Let's start with the target: 50S ribosomal protein L7ae from an Oscillospiraceae bacterium, part of the large ribosomal subunit. The binder is an antibody Fv, a heavy-chain and a light-chain variable domain, and residues are numbered straight along each chain.

Target sequence: MTCIRLWRSSSMQVNDREEKALRMLGLAAKAGRATVGVPLICAALQKGIAGKTPLLVLLAADASENTKKRITDRTAYYQVPLYRITANCARLALTVGKRDGAVAAVGVSEPDLARAMITLLK

Starting design, heavy-chain then light-chain: VH: EVQLVESGGGLVQPGGSLRLSCAASGFDIDVLRIHWVRQAPGKGLEWVASIFPIADQEYYADSVKGRFTISADTSKNTAYLQMNSLRAEDTAVYYCARKGPPKRIDQPSPFEYWGQGTLVTVSS VL: DIQMTQSPSSLSASVGDRVTITCRASQSIDDSLAWYQQKPGKAPKLLIYSASNLASGVPSRFSGSRSGTDFTLTISSLQPEDFATYYCQQLSVENGRTTFGQGTKVEIK

Modelled complex:
Amino acid sequence: MTCIRLWRSSSMQVNDREEKALRMLGLAAKAGRATVGVPLICAALQKGIAGKTPLLVLLAADASENTKKRITDRTAYYQVPLYRITANCARLALTVGKRDGAVAAVGVSEPDLARAMITLLK
Amino acid sequence: EVQLVESGGGLVQPGGSLRLSCAASGFDIDVLRIHWVRQAPGKGLEWVASIFPIADQEYYADSVKGRFTISADTSKNTAYLQMNSLRAEDTAVYYCARKGPPKRIDQPSPFEYWGQGTLVTVSS
Amino acid sequence: DIQMTQSPSSLSASVGDRVTITCRASQSIDDSLAWYQQKPGKAPKLLIYSASNLASGVPSRFSGSRSGTDFTLTISSLQPEDFATYYCQQLSVENGRTTFGQGTKVEIK
Repeated sequence: MTCIRLWRSSSMQVNDREEKALRMLGLAAKAGRATVGVPLICAALQKGIAGKTPLLVLLAADASENTKKRITDRTAYYQVPLYRITANCARLALTVGKRDGAVAAVGVSEPDLARAMITLLK
Repeated sequence: EVQLVESGGGLVQPGGSLRLSCAASGFDIDVLRIHWVRQAPGKGLEWVASIFPIADQEYYADSVKGRFTISADTSKNTAYLQMNSLRAEDTAVYYCARKGPPKRIDQPSPFEYWGQGTLVTVSS
Repeated sequence: DIQMTQSPSSLSASVGDRVTITCRASQSIDDSLAWYQQKPGKAPKLLIYSASNLASGVPSRFSGSRSGTDFTLTISSLQPEDFATYYCQQLSVENGRTTFGQGTKVEIK
């Protein structure tokens, strides 16, 4: 019954760390450092332009199996880290400012931000 | 277009304090790391400090740790270097700098963008 | 701590000469090294990153190479605008720590 106190005082729980990573992602999207959606992520990976190409990809928990396979294959081919988060497609869409949408994946193109998010999501 | 503009340099006595500013444009400092690098007259380059505001990360060189504080005001898109307990050896041109973007997360990046520098002279 | 030992500290050369500057890392840094050019009163300008990659707009007479922990900047045919001071820098993906060599001043003979 005291787990909430430990959550706030000494260490973050997995959900709390993911919440912080999602706040960072929202700021990345506002700053033009996020690539929203699987088609745009795949196109950006193929182009490989420094400053635009995703350095990290997040995958929503409820992405379809076909979507999961597609993004997994593409990120592996281009050697880009992929993390499946517990947030669903609707929550990811809200995070990146997509009104009334669903977003299966988001790419992050800033390296310090991507590394900070990986640390939170491990 | 990425630009960095330093200001706040001047003449100060040993033991004194000075605050430098690095005004950024063309990018958001909240989501991009800013560095301070200094160069004593006739000497080489020395990394001083860095800040990454979104992650609350600040790092300092051993030579300035405890005396210098790096900070940011994201509403002004400006980083600051508060320099206290200044010594003659802190006399330098102070640059702010930003790394160029990599293609991979594990690729180290060089300083691609530099400001013009601001001179700090610590002298009696 | 990684030390970057740059040599020579200065050299004199004529236009058209081949110039070689060396930087040695105290331990392995893979290809994580950059070279900068600096002229008096100016900020450093990036020349080479990742040991051997030319930065945008840098003339092809500049090249970089690595052998173990020894890194070399070469100017194949020195031009008048190349008289400057050159610095190597150890690069890191980690957040703040970075080390520069002490510099090499290239002067007109």

Everything here was computed, not measured: the structures are models, and each verdict on binding is a prediction drawn from how the modeled interface was judged.

The starting design sat mainly on two helical stretches of the target, one running through M24, L27 and A31, the other from P111 to I118, with nearby loops adding contacts. Most of the work fell to the heavy-chain. Its V31 packed on target L27 and A31, L32 on E110, and R33 formed a salt bridge with D112. F52 covered D112 and L113, while I54 reached M24, L27 and L113. Further along, P101 and K103 met A50, P102 met P111, and I105 packed on P81, A114 and R115. The light-chain contributed little beyond V93, whose backbone hydrogen-bonded to target R115.

Each mutant below was built on the working design, meaning the best one so far.

## Heavy-chain V31N/R33N

Predicted affinity after V31N/R33N stood far below that of the working design, which stayed as it was. Before the swaps, V31 packed on target L27 and A31, and R33 held its salt bridge with D112. Afterwards the model gave no trustworthy placement for either asparagine, so there were no new contacts to read. A likely reason is that asparagine is polar where V31 was greasy, and uncharged where R33 was positive. The pair was tried together, so the blame can't be divided.

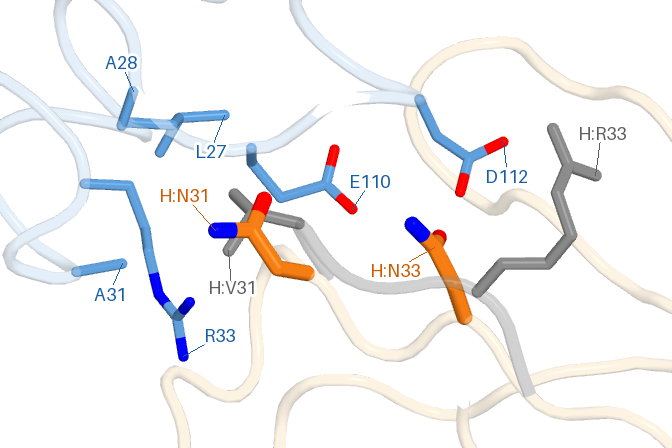
Heavy-chain V31N and R33N laid onto the earlier pose, near target L27, A28, A31, R33, E110 and D112, with old side chains gray, new ones orange and target residues blue. These views use one predicted model apiece and draw its polar contacts as dashes; the text goes by what most predictions agree on, which may be fewer bonds.

## Heavy-chain R33S/P101S

The effect of R33S/P101S on predicted binding, judged against the working design, was a large reduction, and neither swap was kept. S33 still hydrogen-bonded to target D112, through both its backbone and its side chain, but the salt bridge was gone. S101 only grazed A50 and G51, where P101 had packed firmly. V31 also lost its contact with L27, and F52 lost L113. The inference is that a neutral hydrogen bond was a poor substitute for opposite charges at D112, though the proline swap may have cost something too.

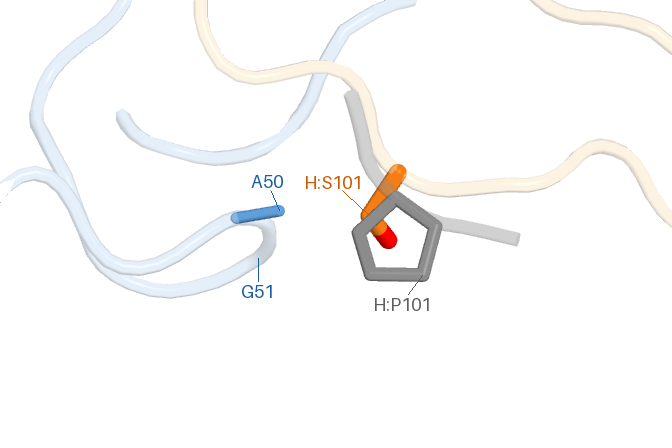
Heavy-chain P101S beside target A50 and G51.

## Heavy-chain L32F/R33S/I54N/R98K

Let's talk about L32F/R33S/I54N/R98K. It was predicted to hurt binding badly, so the working design stood. The old residues had packed on target E110 (L32), bridged to D112 (R33) and covered M24, L27 and L113 (I54). R98 had sat near target R33, like charge facing like, and lysine kept that positive charge. None of the four new side chains was placed reliably. Polar N54 in a greasy spot is one plausible cause, but four swaps at once leave it unproven.

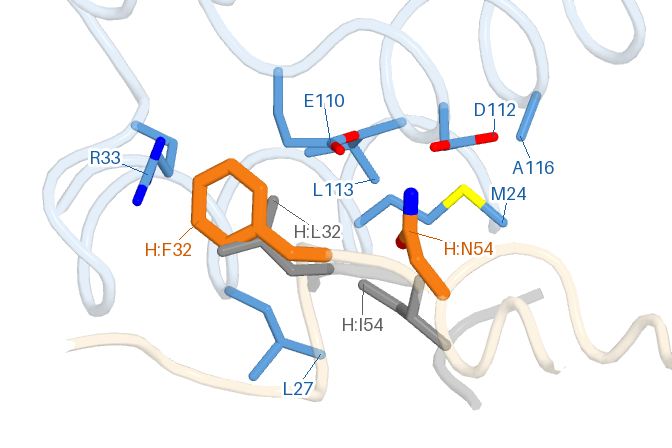
Heavy-chain I54N and L32F laid onto the earlier pose, near target M24, L27, R33, E110, D112, L113 and A116.

## Heavy-chain D30I/I54V

With D30I/I54V made, the binder was predicted to bind the target better, and both swaps were carried forward. D30 had merely brushed target L27; I30 packed against it. Meanwhile V54, a little smaller than isoleucine, kept M24 but gave up L27 and L113. The likeliest reading is that a greasy side chain suited L27 better than a charged one. Since the swaps came together, whether V54 helped or was simply tolerated stayed open.

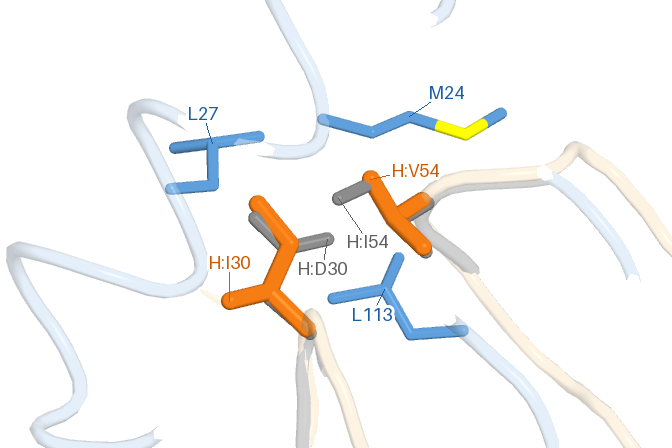
Heavy-chain I54V and D30I near target M24, L27 and L113.

## Heavy-chain V31Y/L32Q/R33I/I105L

Basically, V31Y/L32Q/R33I/I105L pushed predicted binding sharply downward, and the working design was unchanged. It touched four contact residues: V31 on target L27, L32 on E110, R33 bridged to D112, and I105 on P81, A114 and R115 with a backbone hydrogen bond to R115. No replacement had a dependable position in the model. Isoleucine at 33 could not replace the lost charge, which may be part of the story. I105L was a mild change on paper, and its own effect can't be separated.

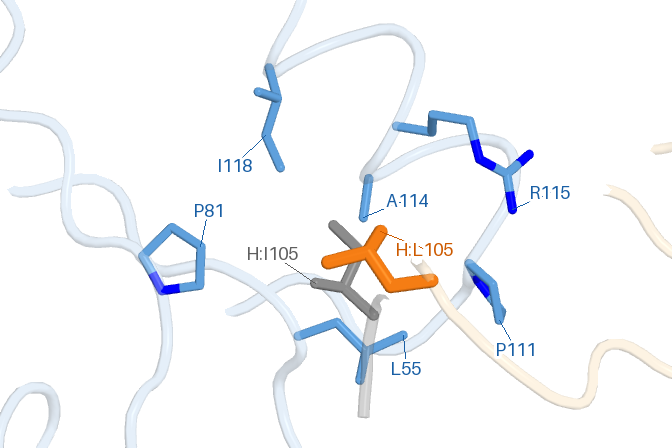
Heavy-chain I105L near target L55, P81, P111, A114, R115 and I118.

## Heavy-chain V54Q/K103R

Predicted affinity after V54Q/K103R stood far below that of the working design, and the pair was dropped. V54 had packed on target M24, and K103 on A50. Neither new side chain could be located with confidence. K103R preserved the positive charge, whereas V54Q put a polar group beside greasy M24, so the glutamine is the more natural suspect. That is an inference, not something the contacts showed.

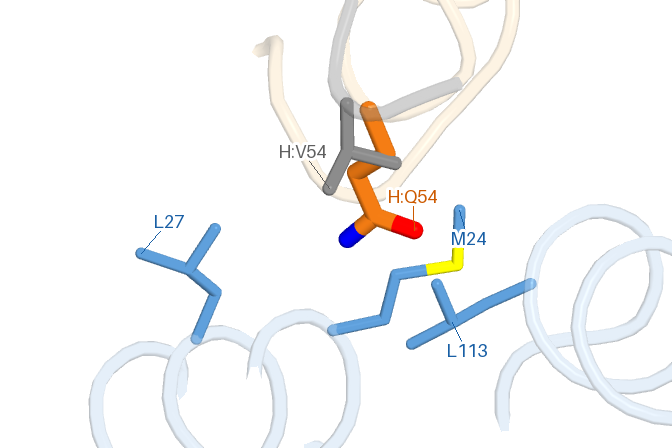
Heavy-chain V54Q laid onto the earlier pose, near target M24, L27 and L113.

## Heavy-chain F27Y/L32P/V54L/P102S

The effect of F27Y/L32P/V54L/P102S on predicted binding, judged against the working design, was a large reduction, so it went no further. Some contacts actually improved: L54 packed on target L27 and L113, and S102 stayed on P111 while its backbone hydrogen-bonded to that of G51. But L54 gave up M24, P32 only skimmed E110 and D112, and V31 lost L27. Y27 made no lasting contact. The gains and losses were mixed, and they don't explain so large a drop.

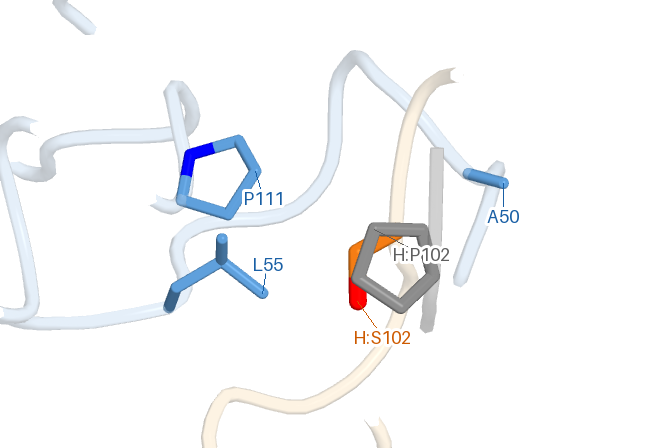
Heavy-chain P102S near target A50, L55 and P111.

## Heavy-chain R33T/P102W/R104D/I105R

Let's talk about R33T/P102W/R104D/I105R. It was predicted to hurt binding badly, and the working design held its place. R33 had bridged to target D112, P102 had packed on P111, R104 had hydrogen-bonded to Q79, and I105 had covered P81, A114 and R115. All four replacements were left without a reliable pose. One reasonable suspicion is I105R, which set a positive charge where the old residue had packed on positively charged R115.

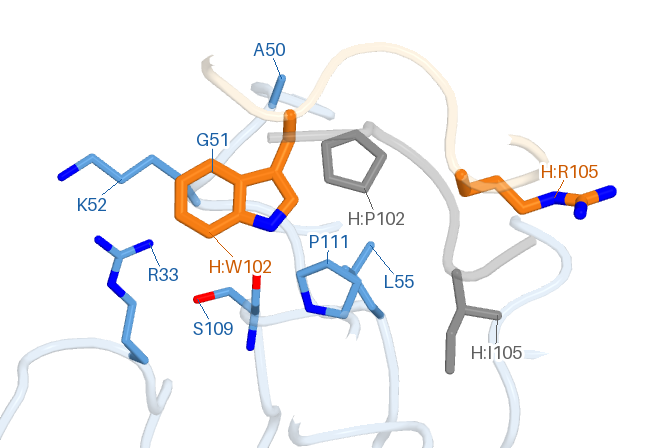
Heavy-chain I105R and P102W laid onto the earlier pose, near target R33, A50, G51, K52, L55, S109 and P111.

## Heavy-chain R33L/A55V/R104Y/I105Y

With R33L/A55V/R104Y/I105Y made, the binder was predicted to bind the target far worse, and nothing was carried forward. The swaps put at risk the salt bridge to target D112, the hydrogen bond from R104 to Q79, and I105's packing on P81, A114 and R115. A55 had only skirted M24 and A116. The model offered no firm position for any new side chain. Leucine at 33 is greasy but neutral, so the lost charge probably mattered, alongside whatever the other three did.

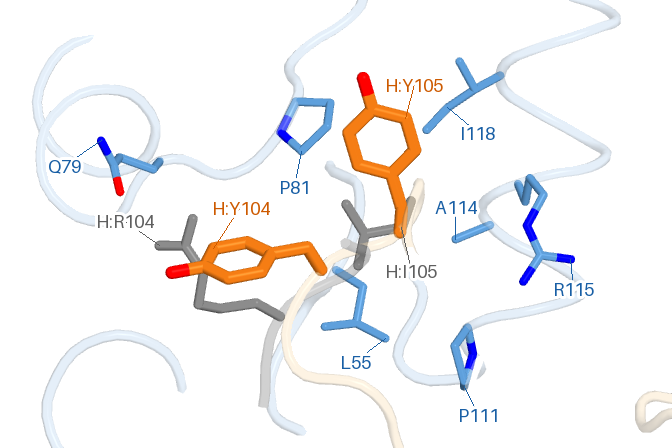
Heavy-chain I105Y and R104Y near target L55, Q79, P81, P111, A114, R115 and I118.

## Heavy-chain F52Y/P102L/K103P with light-chain V93Q

Basically, F52Y/P102L/K103P/V93Q pushed predicted binding sharply downward, and the working design stayed put. Y52 looked good by itself: it kept target D112 and L113 and added hydrogen bonds to E110 and to the backbone of L113. P103 still packed on A50. Elsewhere, L102 made only loose contact around P111, and light-chain Q93 lost the backbone hydrogen bond to R115. Those two losses are the likelier culprits, though no mutant tested them apart.

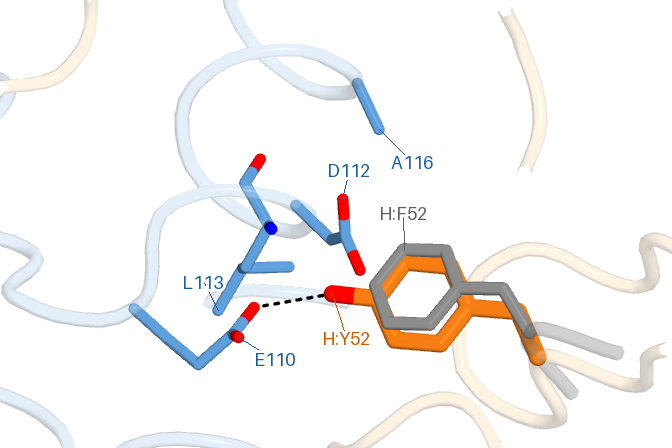
Heavy-chain F52Y near target E110, D112, L113 and A116.

## Heavy-chain V31I/P102A with light-chain V93L/T98S

Predicted affinity after V31I/P102A/V93L/T98S stood above that of the working design, and all four swaps were carried forward. V31 had packed only on target L27; I31 reached L27, A31, R33 and L113. A102 kept its hold on P111 despite being smaller than proline. Light-chain L93 kept the backbone hydrogen bond to R115 and now packed on that residue as well. S98, like T98 before it, touched nothing steadily. The extra greasy bulk at 31 and 93 probably helped, but the shares can't be separated.

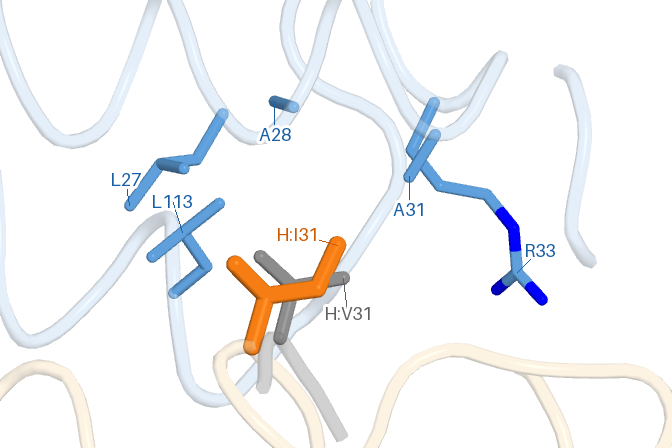
Heavy-chain V31I near target L27, A28, A31, R33 and L113.

## Heavy-chain R33T/F52R/V54I/I105Y

The effect of R33T/F52R/V54I/I105Y on predicted binding, judged against the working design, was a large reduction, and the set was discarded. I54 regained target L27 and L113 alongside M24, and Y105 kept its backbone hydrogen bond to R115. Y105 packed on P81 and I118, however, no longer on A114 or R115. T33 kept a hydrogen bond to D112 without the salt bridge, and R52 barely met D112 and A116. Losing the charge pair at D112 is a likely contributor.

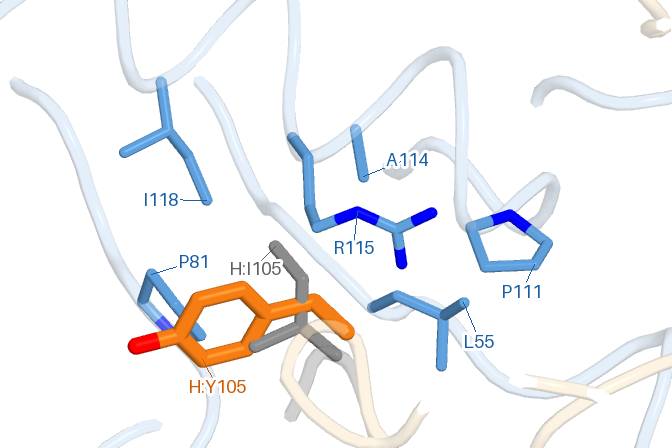
Heavy-chain I105Y near target L55, P81, P111, A114, R115 and I118.

## Heavy-chain D28S/F52L/K103S with light-chain L93K

Let's talk about D28S/F52L/K103S/L93K. It was predicted to leave binding about the same, so the working design was not replaced. L52 held target D112 but let go of L113. S103 still packed on A50, K93 kept the backbone hydrogen bond to R115 but not the packing, and S28 lost D28's faint touch on A31. The main anchors elsewhere were untouched, which may be why the set was tolerated. Small effects could also have cancelled out.

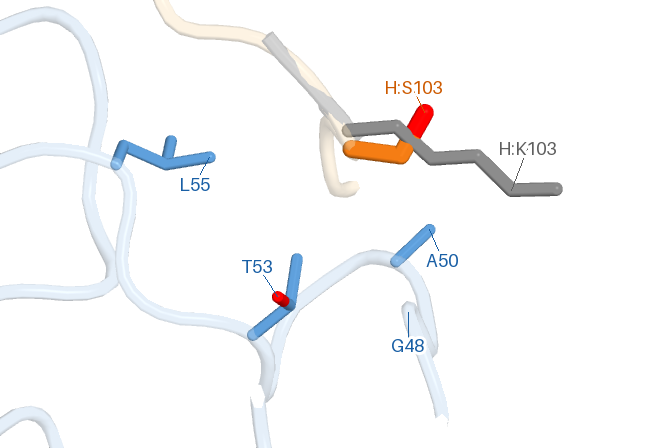
Heavy-chain K103S near target G48, A50, T53 and L55.

## Heavy-chain I30T/L32E/F52N with light-chain E94R

With I30T/L32E/F52N/E94R made, the binder was predicted to bind the target far worse, and the working design remained. T30 still packed on target L27. E32 formed a salt bridge with target R33 but also sat close to E110, another negative charge. N52 only grazed D112 and lost L113, while light-chain R94 made no steady contact, just like E94. The like charges at E110 and the loss of F52's greasy bulk are both plausible causes.

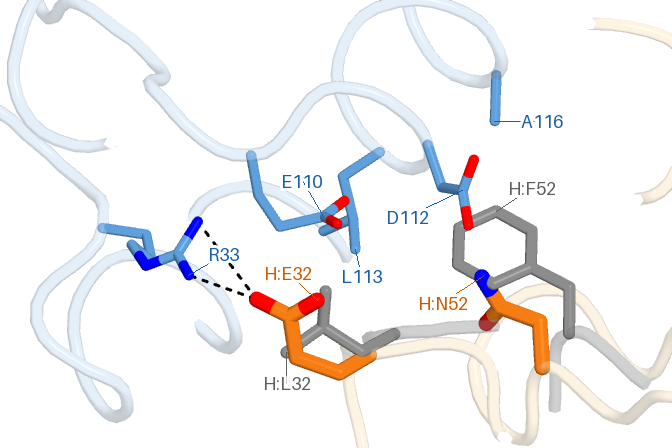
Heavy-chain L32E and F52N near target R33, E110, D112, L113 and A116.

## Where the working design ended

The overall best was the design carrying heavy-chain D30I, V31I, I54V and P102A with light-chain V93L and T98S, predicted to bind better than the start.

Final design, heavy-chain then light-chain: VH: EVQLVESGGGLVQPGGSLRLSCAASGFDIIILRIHWVRQAPGKGLEWVASIFPVADQEYYADSVKGRFTISADTSKNTAYLQMNSLRAEDTAVYYCARKGPAKRIDQPSPFEYWGQGTLVTVSS VL: DIQMTQSPSSLSASVGDRVTITCRASQSIDDSLAWYQQKPGKAPKLLIYSASNLASGVPSRFSGSRSGTDFTLTISSLQPEDFATYYCQQLSLENGRSTFGQGTKVEIK

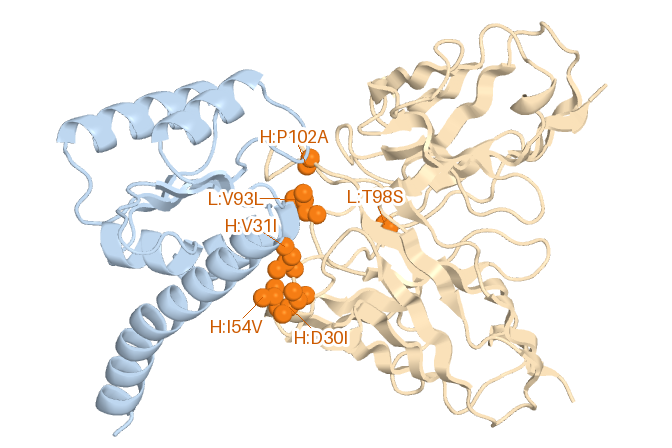
The whole final complex, with the target pale blue, the binder pale orange and the side chains that differ from the start shown as orange spheres.

## What this target wants from a binder

The predictions favor a greasy heavy-chain surface against the target's M24, L27, A31 and L113. Isoleucine at 30 and 31 came with gains, while asparagine or tyrosine at 31 appeared only in losing sets. At 54, valine was in the best design, and polar N and Q fell in losing sets. Leucine and isoleucine did too, but in mixed company, so they remain open.

Keep arginine at heavy-chain 33, facing target D112. Every mutant that replaced it, with N, S, I, T or L, was predicted far worse, even when a hydrogen bond to D112 survived. Other swaps were always present, so the case is strong but not isolated. Leucine at 32 and isoleucine at 105 also deserve caution: no replacement at either site appeared in a winning or even neutral set.

Position 52 favors a greasy residue. Phenylalanine served well and leucine was tolerated within a neutral set, whereas arginine and asparagine lost contact. Near target A50 and P111, keep P101 and a small residue at 102, where alanine did well and leucine gripped poorly. Position 103 looks more forgiving, since serine there sat in a neutral set.

On the light-chain, position 93 should keep its backbone hydrogen bond to target R115. Leucine added packing there, and lysine was tolerated. Above all, avoid trading the charge at 33 or the greasy contacts for polar groups, and test swaps singly where these mutants left the credit shared.